# Interface mutations in a minibinder designed against TusB

The starting design was a 69-residue minibinder modelled with its second helix, third helix and C-terminal strand against the sulfurtransferase complex subunit TusB from Oceanospirillales.

Starting design: SEEMIRELVREKLPDASGPEAEAAFEAMYDQLSRLDSTLREVMAKEGVDDEEEIEAALRRILKKFPIVN

Target: MTTLHLILASSASGIAALPELTAPGDAILLASDGCYLFPEIPDSVPCYVLSQDAAVRGLSYPQDVRLIQDEEWLNLTLSFDNQVSWL

Co-folded model of the target and the binder:
């Protein structure tokens, strides 16, 4: 059972449980104000970022972070068993 | 399709009030609206423009969306 974790929260407290609820095979997708929370993301799973959301916020990320377009978000959602939103 | 997306967001979010609940609703609504727009573009490329078929596809995708808060 694999989960795509969509991070929409605007503060670290909204994702405090994220390390406890992520498992091998999961992935993180940062979107909206969640793009600011990259420092709080556990490094044990792949991290994706919606490119438009990061660009309008002026944010940059290390090379191992994948910036994706909305179409790839749809593909990611279909490739995981679940998607869970963190608000 | 805006009304459908609002109904889907209500189903996924806890029934709560206040500024935090309103912000959560708007964030989820915005993200689902973007997913809906993207799905419609992809399905149009495959020759699917039937509104009922598109909405059914979106509902199948969103059944996988439990909310953590």

Along binder helix 2, Leu35, Thr38, Leu39 and Val42 surrounded target Leu74, while Arg34 formed salt bridges with target Asp53 and Asp70. In binder helix 3, Ile61 rested against target Leu78. Binder Lys64, Pro66 and Val68 made backbone hydrogen bonds with a target strand at Gln83 and Ser85.

All structures and outcomes described here were computed, not measured. Each mutant was built on, and compared with, the running best, initially the starting design.

## 1. p.Leu39Val

The mutation p.Leu39Val yielded a binder predicted to grip the target about as firmly as the running best. The shorter valine in helix 2 still reached target Leu74, suggesting that this hydrophobic contact did not require leucine's length. Leu39 was retained.

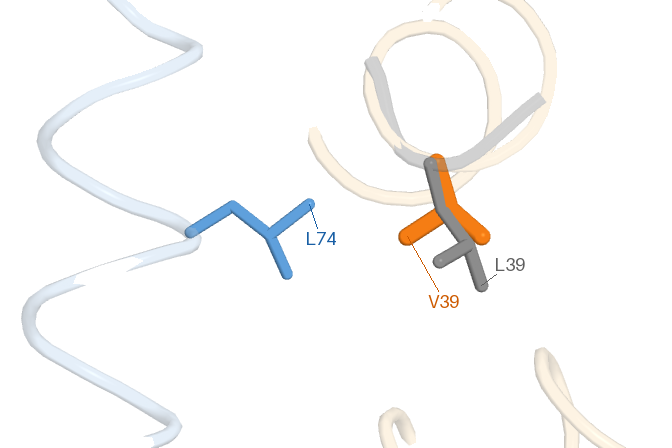
Binder p.Leu39Val beside target Leu74, with the old side chain in gray, the new in orange and the target residue in blue. Throughout, dashed lines are the polar contacts of just the one model drawn; the discussion ignores those that don't recur across predictions.

## 2. p.Phe65Met

Computationally, the binder carrying p.Phe65Met bound comparably to the running best. In the binder strand, phenylalanine had touched target Thr77 and Gln83, whereas methionine kept only the Gln83 contact. The ring therefore seemed dispensable, but the mutation was not adopted here.

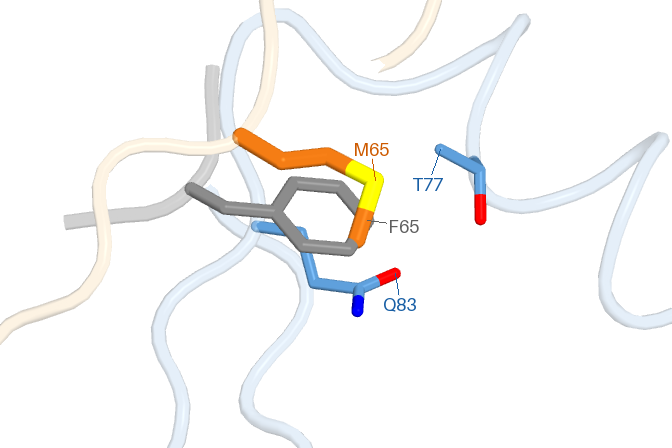
Binder p.Phe65Met with target Thr77 and Gln83.

## 3. p.Pro66Gln/p.Ile67Val

With p.Pro66Gln/p.Ile67Val, the binder was expected to bind more tightly. Gln66 kept the backbone hydrogen bonding to target Ser85 and extended it to Gln83. Val67 settled against target Leu87, which isoleucine had only grazed. Binder Val68 gained backbone bonding to Leu87, and binder Lys64 formed hydrogen bonds to the target backbone at Thr77 and Leu78.

Proline lacks an amide hydrogen, so replacing it plausibly improved strand pairing, although neither mutation was tested alone. Both were carried forward.

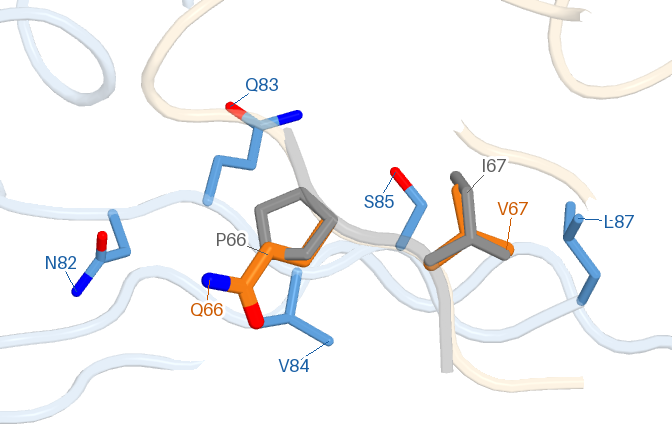
Binder p.Pro66Gln/p.Ile67Val with target Asn82, Gln83, Val84, Ser85 and Leu87.

## 4. p.Lys45Leu/p.Gln66Val

With p.Lys45Leu/p.Gln66Val, predicted affinity stayed about where it was. Leu45 in helix 2 gave up the salt bridge to target Glu71. Val66 preserved the strand pairing and added contact with target Val84, while binder Ala24 engaged target Leu87. Gains and losses may have cancelled, and neither mutation was kept.

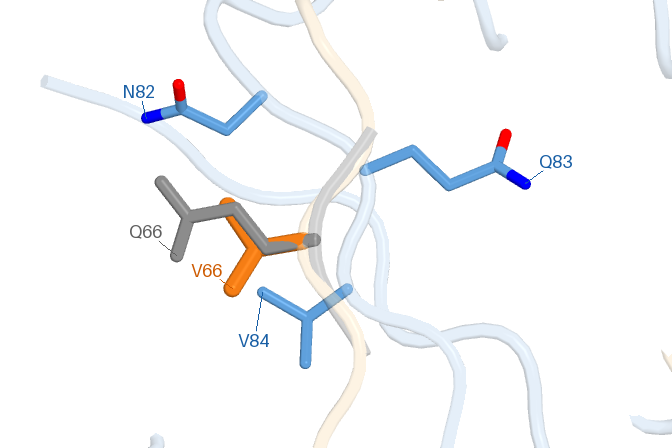
Binder p.Gln66Val with target Asn82, Gln83 and Val84.

## 5. p.Val68Ile

When p.Val68Ile was applied, modelled binding persisted essentially unchanged. Like valine, isoleucine lay against target Val84 and Trp86 and bonded through its backbone to Ser85 and Leu87. Both side chains are β-branched and suit a strand, and the extra carbon apparently added little. Val68 remained.

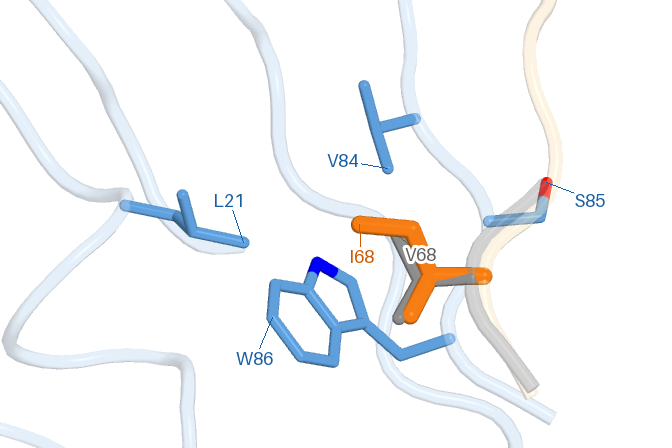
Binder p.Val68Ile with target Leu21, Val84, Ser85 and Trp86.

## 6. p.Ala24Leu

The mutation p.Ala24Leu gave a binder whose predicted grip matched that of the running best. In helix 2, leucine made fuller contact with target Leu87, which alanine had only brushed. The added hydrophobic surface brought no evident benefit, and Ala24 was retained.

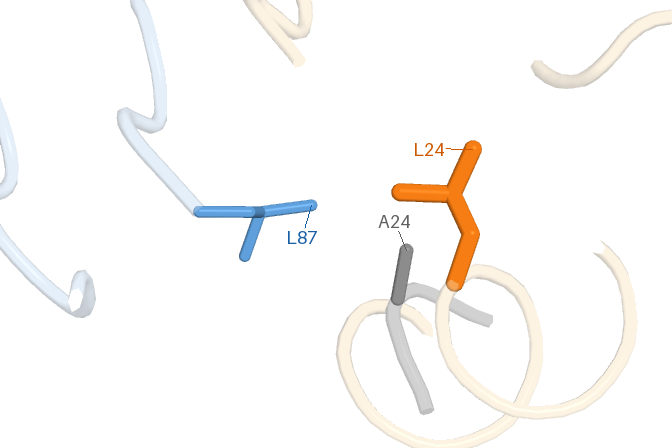
Binder p.Ala24Leu with target Leu87.

## 7. p.Lys45Arg/p.Ile61Val/p.Gln66Arg

In the calculations, the binder carrying p.Lys45Arg/p.Ile61Val/p.Gln66Arg bound about as well as the running best. Arg45 maintained the salt bridge to target Glu71, and Arg66 the backbone bonds to target Gln83 and Ser85. The smaller Val61 largely withdrew from target Leu78, and binder Val42 lost contact with target Leu74. These losses appeared tolerable in this combination, which was not kept.

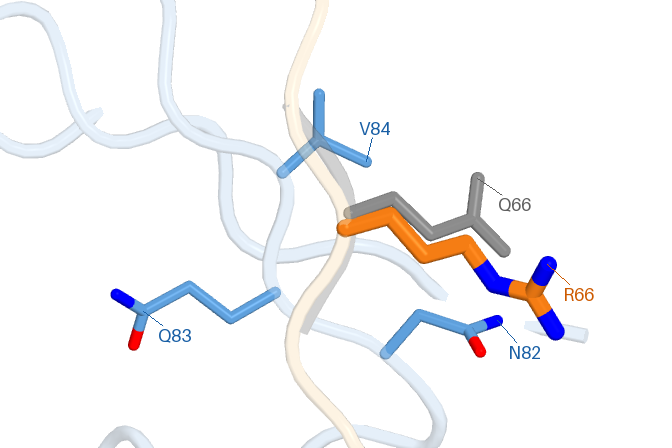
Binder p.Gln66Arg with target Asn82, Gln83 and Val84.

## 8. p.Gln31Asn/p.Val68Ile

With p.Gln31Asn/p.Val68Ile, the binder was expected to bind about as tightly as before. In helix 2, Asn31 touched target Trp73 as well as Leu8, glutamine's partner in the running best. Ile68 reproduced valine's contacts. Both mutations conserved side-chain chemistry, which may explain the similar result, and neither was adopted.

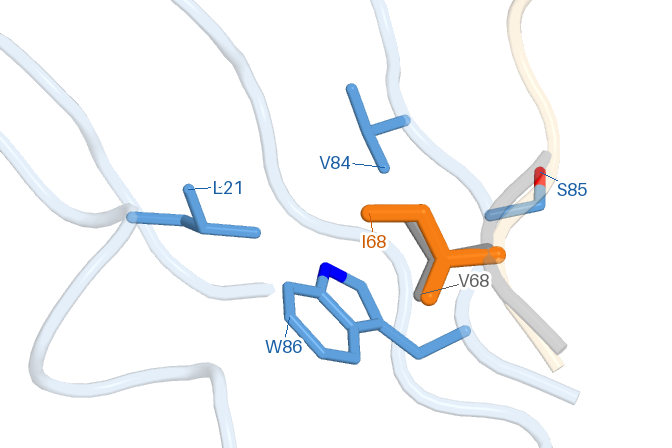
Binder p.Val68Ile near target Leu21, Val84, Ser85 and Trp86.

## 9. p.Leu39Phe

With p.Leu39Phe, computed affinity remained roughly level. Phenylalanine met target Leu74, as leucine and valine had, so binder position 39 seemed to accept hydrophobic side chains of quite different sizes. The running best was unchanged.

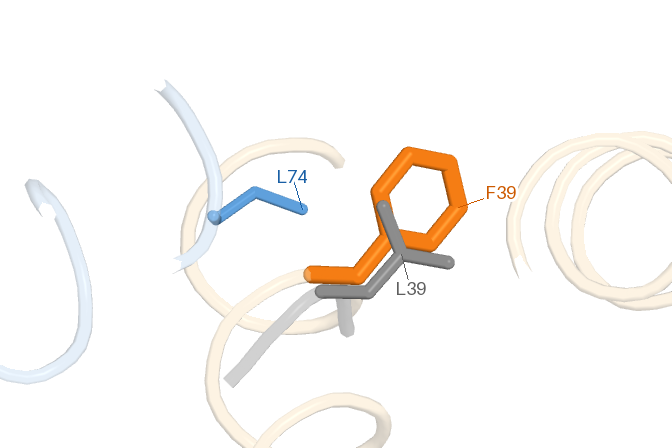
Binder p.Leu39Phe with target Leu74.

## 10. p.Phe65Met

When p.Phe65Met was applied to the binder now containing Gln66 and Val67, binding was predicted to strengthen. Phenylalanine had rested on target Thr77 and Gln83, whereas methionine only skimmed Gln83 and Ser85, so the contacts did not explain the gain. The contrast with mutant 2 suggested that the effect depended on the neighbouring strand residues. Met65 was carried forward.

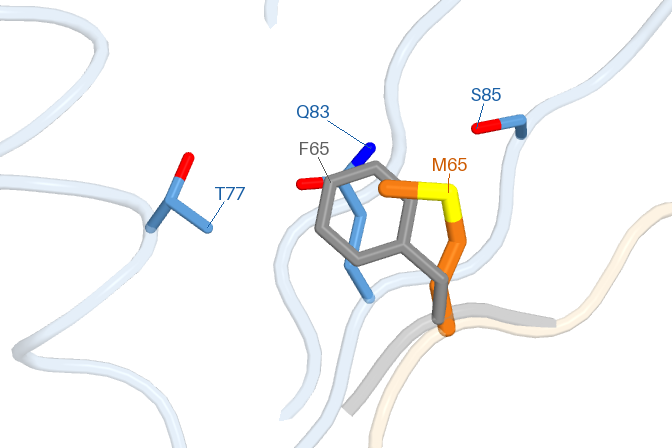
Binder p.Phe65Met with target Thr77, Gln83 and Ser85.

## 11. p.Thr38Val

The mutation p.Thr38Val yielded a binder predicted to grip the target more firmly than the running best. Threonine had contacted target Asp70, Glu71 and Leu74, and valine retained Asp70 and Leu74. Binder Leu35 lost its contact with Leu74, and binder Lys64 its hydrogen bond to target Leu78.

Exchanging a hydroxyl for a methyl group may have made this helix 2 position easier to bury against the target, despite those losses. Val38 joined the running best.

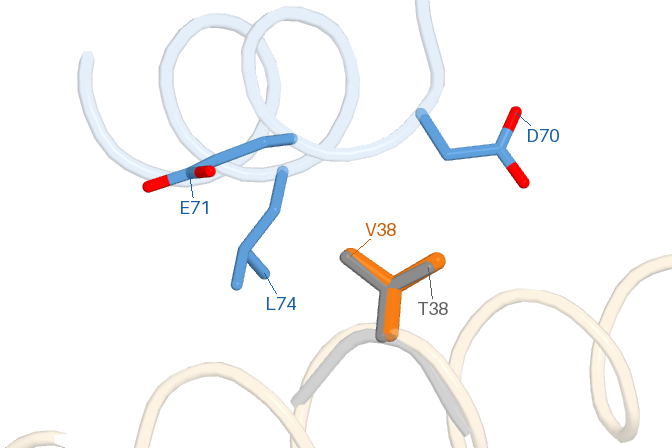
Binder p.Thr38Val with target Asp70, Glu71 and Leu74.

## 12. p.Ala27Val/p.Lys45Arg/p.Asp49Thr

Computationally, the binder carrying p.Ala27Val/p.Lys45Arg/p.Asp49Thr bound more favorably than the running best. Val27 in helix 2 nestled against target Leu8 and Leu87, which alanine had scarcely reached. Arg45 kept the salt bridge to target Glu71, and loop position 49 had no stable target contact before or after. Binder Met28 gained contact with Leu87, Leu35 regained Leu74, and Val38 traded Leu74 for Glu71.

Better hydrophobic filling by Val27 was a plausible cause, but its contribution was not isolated. All three mutations were carried forward.

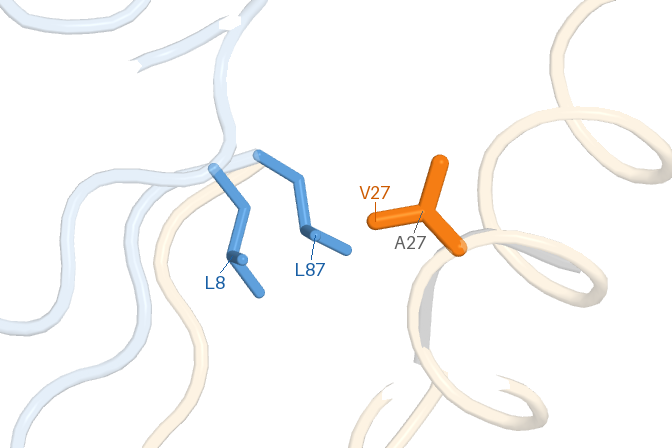
Binder p.Ala27Val with target Leu8 and Leu87.

## 13. p.Met28Ile/p.Arg60Lys/p.Val68Ile

With p.Met28Ile/p.Arg60Lys/p.Val68Ile, the binder was expected to bind about as tightly as the running best. Ile28 took over methionine's contact with target Leu87, position 60 in helix 3 remained unengaged, and Ile68 again behaved like valine. These conservative exchanges were not kept.

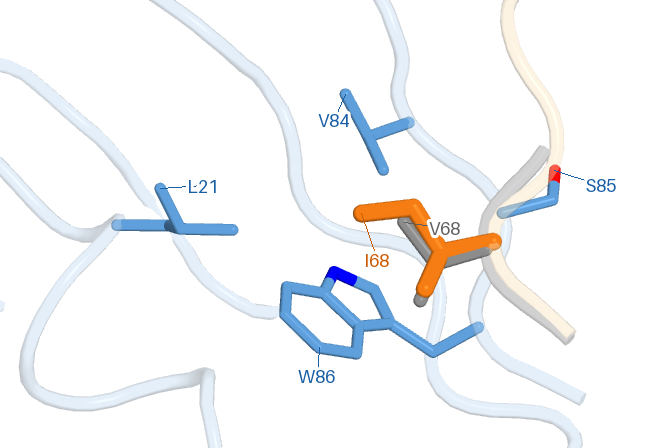
Binder p.Val68Ile alongside target Leu21, Val84, Ser85 and Trp86.

## 14. p.Leu35Ile/p.Lys64Gln

With p.Leu35Ile/p.Lys64Gln, predicted affinity fell. Ile35 still touched target Trp73 and Leu74, and binder Val38 recovered contact with Leu74. At the end of helix 3, however, Gln64 lost the backbone bond to target Gln83 and made only glancing contact with Asp81, Asn82 and Gln83.

Frayed strand pairing or a poorer fit of β-branched isoleucine in helix 2 could have been responsible. Both mutations were discarded.

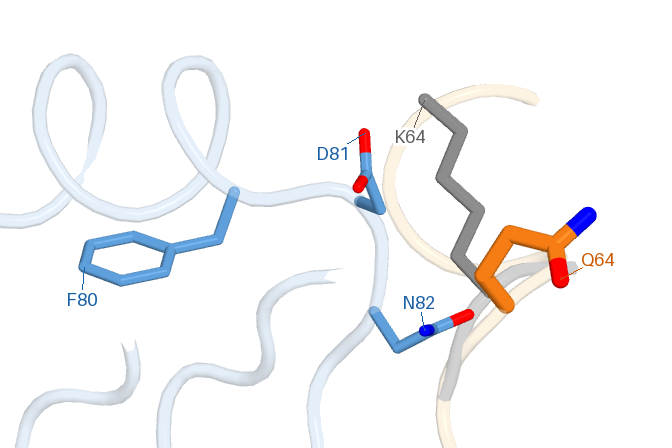
Binder p.Lys64Gln with target Phe80, Asp81 and Asn82.

## 15. p.Leu35Ala/p.Arg45Ile/p.Gln66Asn

When p.Leu35Ala/p.Arg45Ile/p.Gln66Asn was applied, binding was predicted to weaken. Ala35 still met target Trp73 and Leu74, though with a much smaller side chain, and Ile45 lost the salt bridge to target Glu71. Asn66 preserved the strand pairing and added a hydrogen bond to target Asn82. Binder Val27 and Gln31 separated from target Leu8, and Met28 from Leu87, while binder Arg34, Val38 and Arg60 gained contacts with target Asp70, Leu74 and Leu78, respectively.

Mutant 4 had tolerated losing the salt bridge, which pointed tentatively to the truncation of Leu35. None of the three mutations was retained.

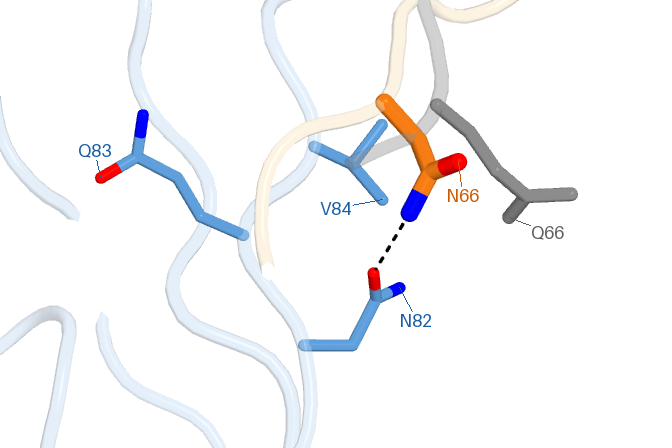
Binder p.Gln66Asn with target Asn82, Gln83 and Val84.

## 16. p.Lys63Ser

The mutation p.Lys63Ser produced a binder predicted to hold the target about as firmly as the running best. Neither side chain at this helix 3 position made lasting contact with the target, consistent with the neutral result. Lys63 was retained.

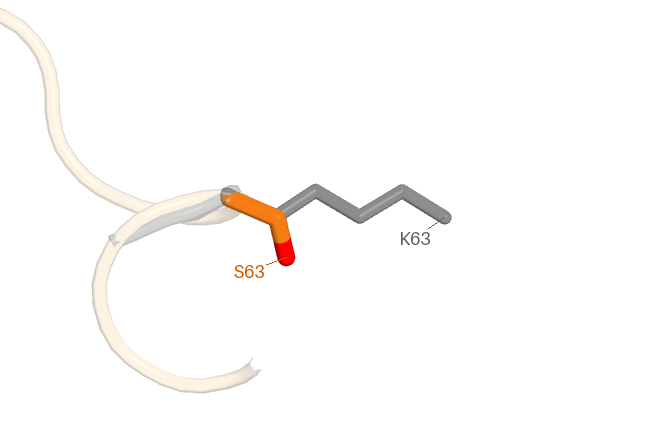
Binder p.Lys63Ser, with no target residue near enough to be drawn.

## Final design and interface preferences

Mutant 12 was the best overall, with a confidently modelled interface and far better predicted binding than the starting design. It carried p.Ala27Val/p.Thr38Val/p.Lys45Arg/p.Asp49Thr/p.Phe65Met/p.Pro66Gln/p.Ile67Val.

Final design: SEEMIRELVREKLPDASGPEAEAAFEVMYDQLSRLDSVLREVMAREGVTDEEEIEAALRRILKKMQVVN

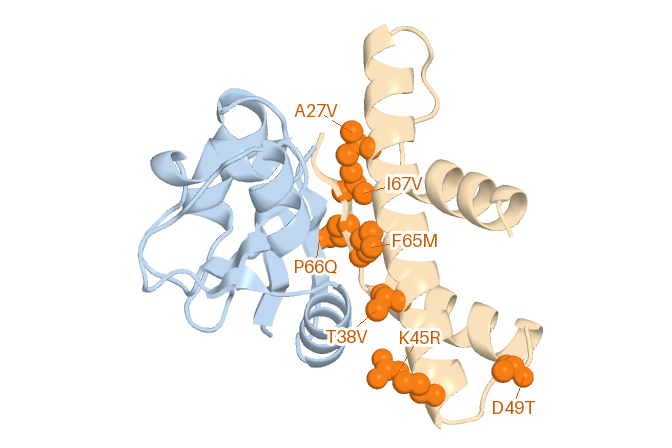
The final complex, with the target in pale blue, the binder in pale orange and side chains that differ from the start as orange spheres.

The predictions favored backbone pairing of binder positions 64, 66 and 68 with target Gln83, Ser85 and Leu87. Glutamine, valine and arginine, which all offer a backbone amide hydrogen, were accommodated at 66. Valine at 67 and valine or isoleucine at 68 covered target Val84, Trp86 and Leu87. Methionine at 65 was preferred only after the adjacent strand residues had changed.

On helix 2, the predictions favored a largely hydrophobic face, with Val27 and Met28 toward the target's Leu8 and Leu87 patch, Leu35 against Trp73 and Leu74, and valine rather than threonine at 38. Nonpolar residues at binder positions 39, 42 and 61 covered target Leu74 and Leu78, while positive side chains at 34 and 45 complemented target Asp53, Asp70 and Glu71. Extra bulk at 24, 39 or 68 brought no predicted gain. The changes to avoid appeared to be restoring proline at 66 and replacing Leu35 or Lys64, although each of these inferences rested on combined mutations.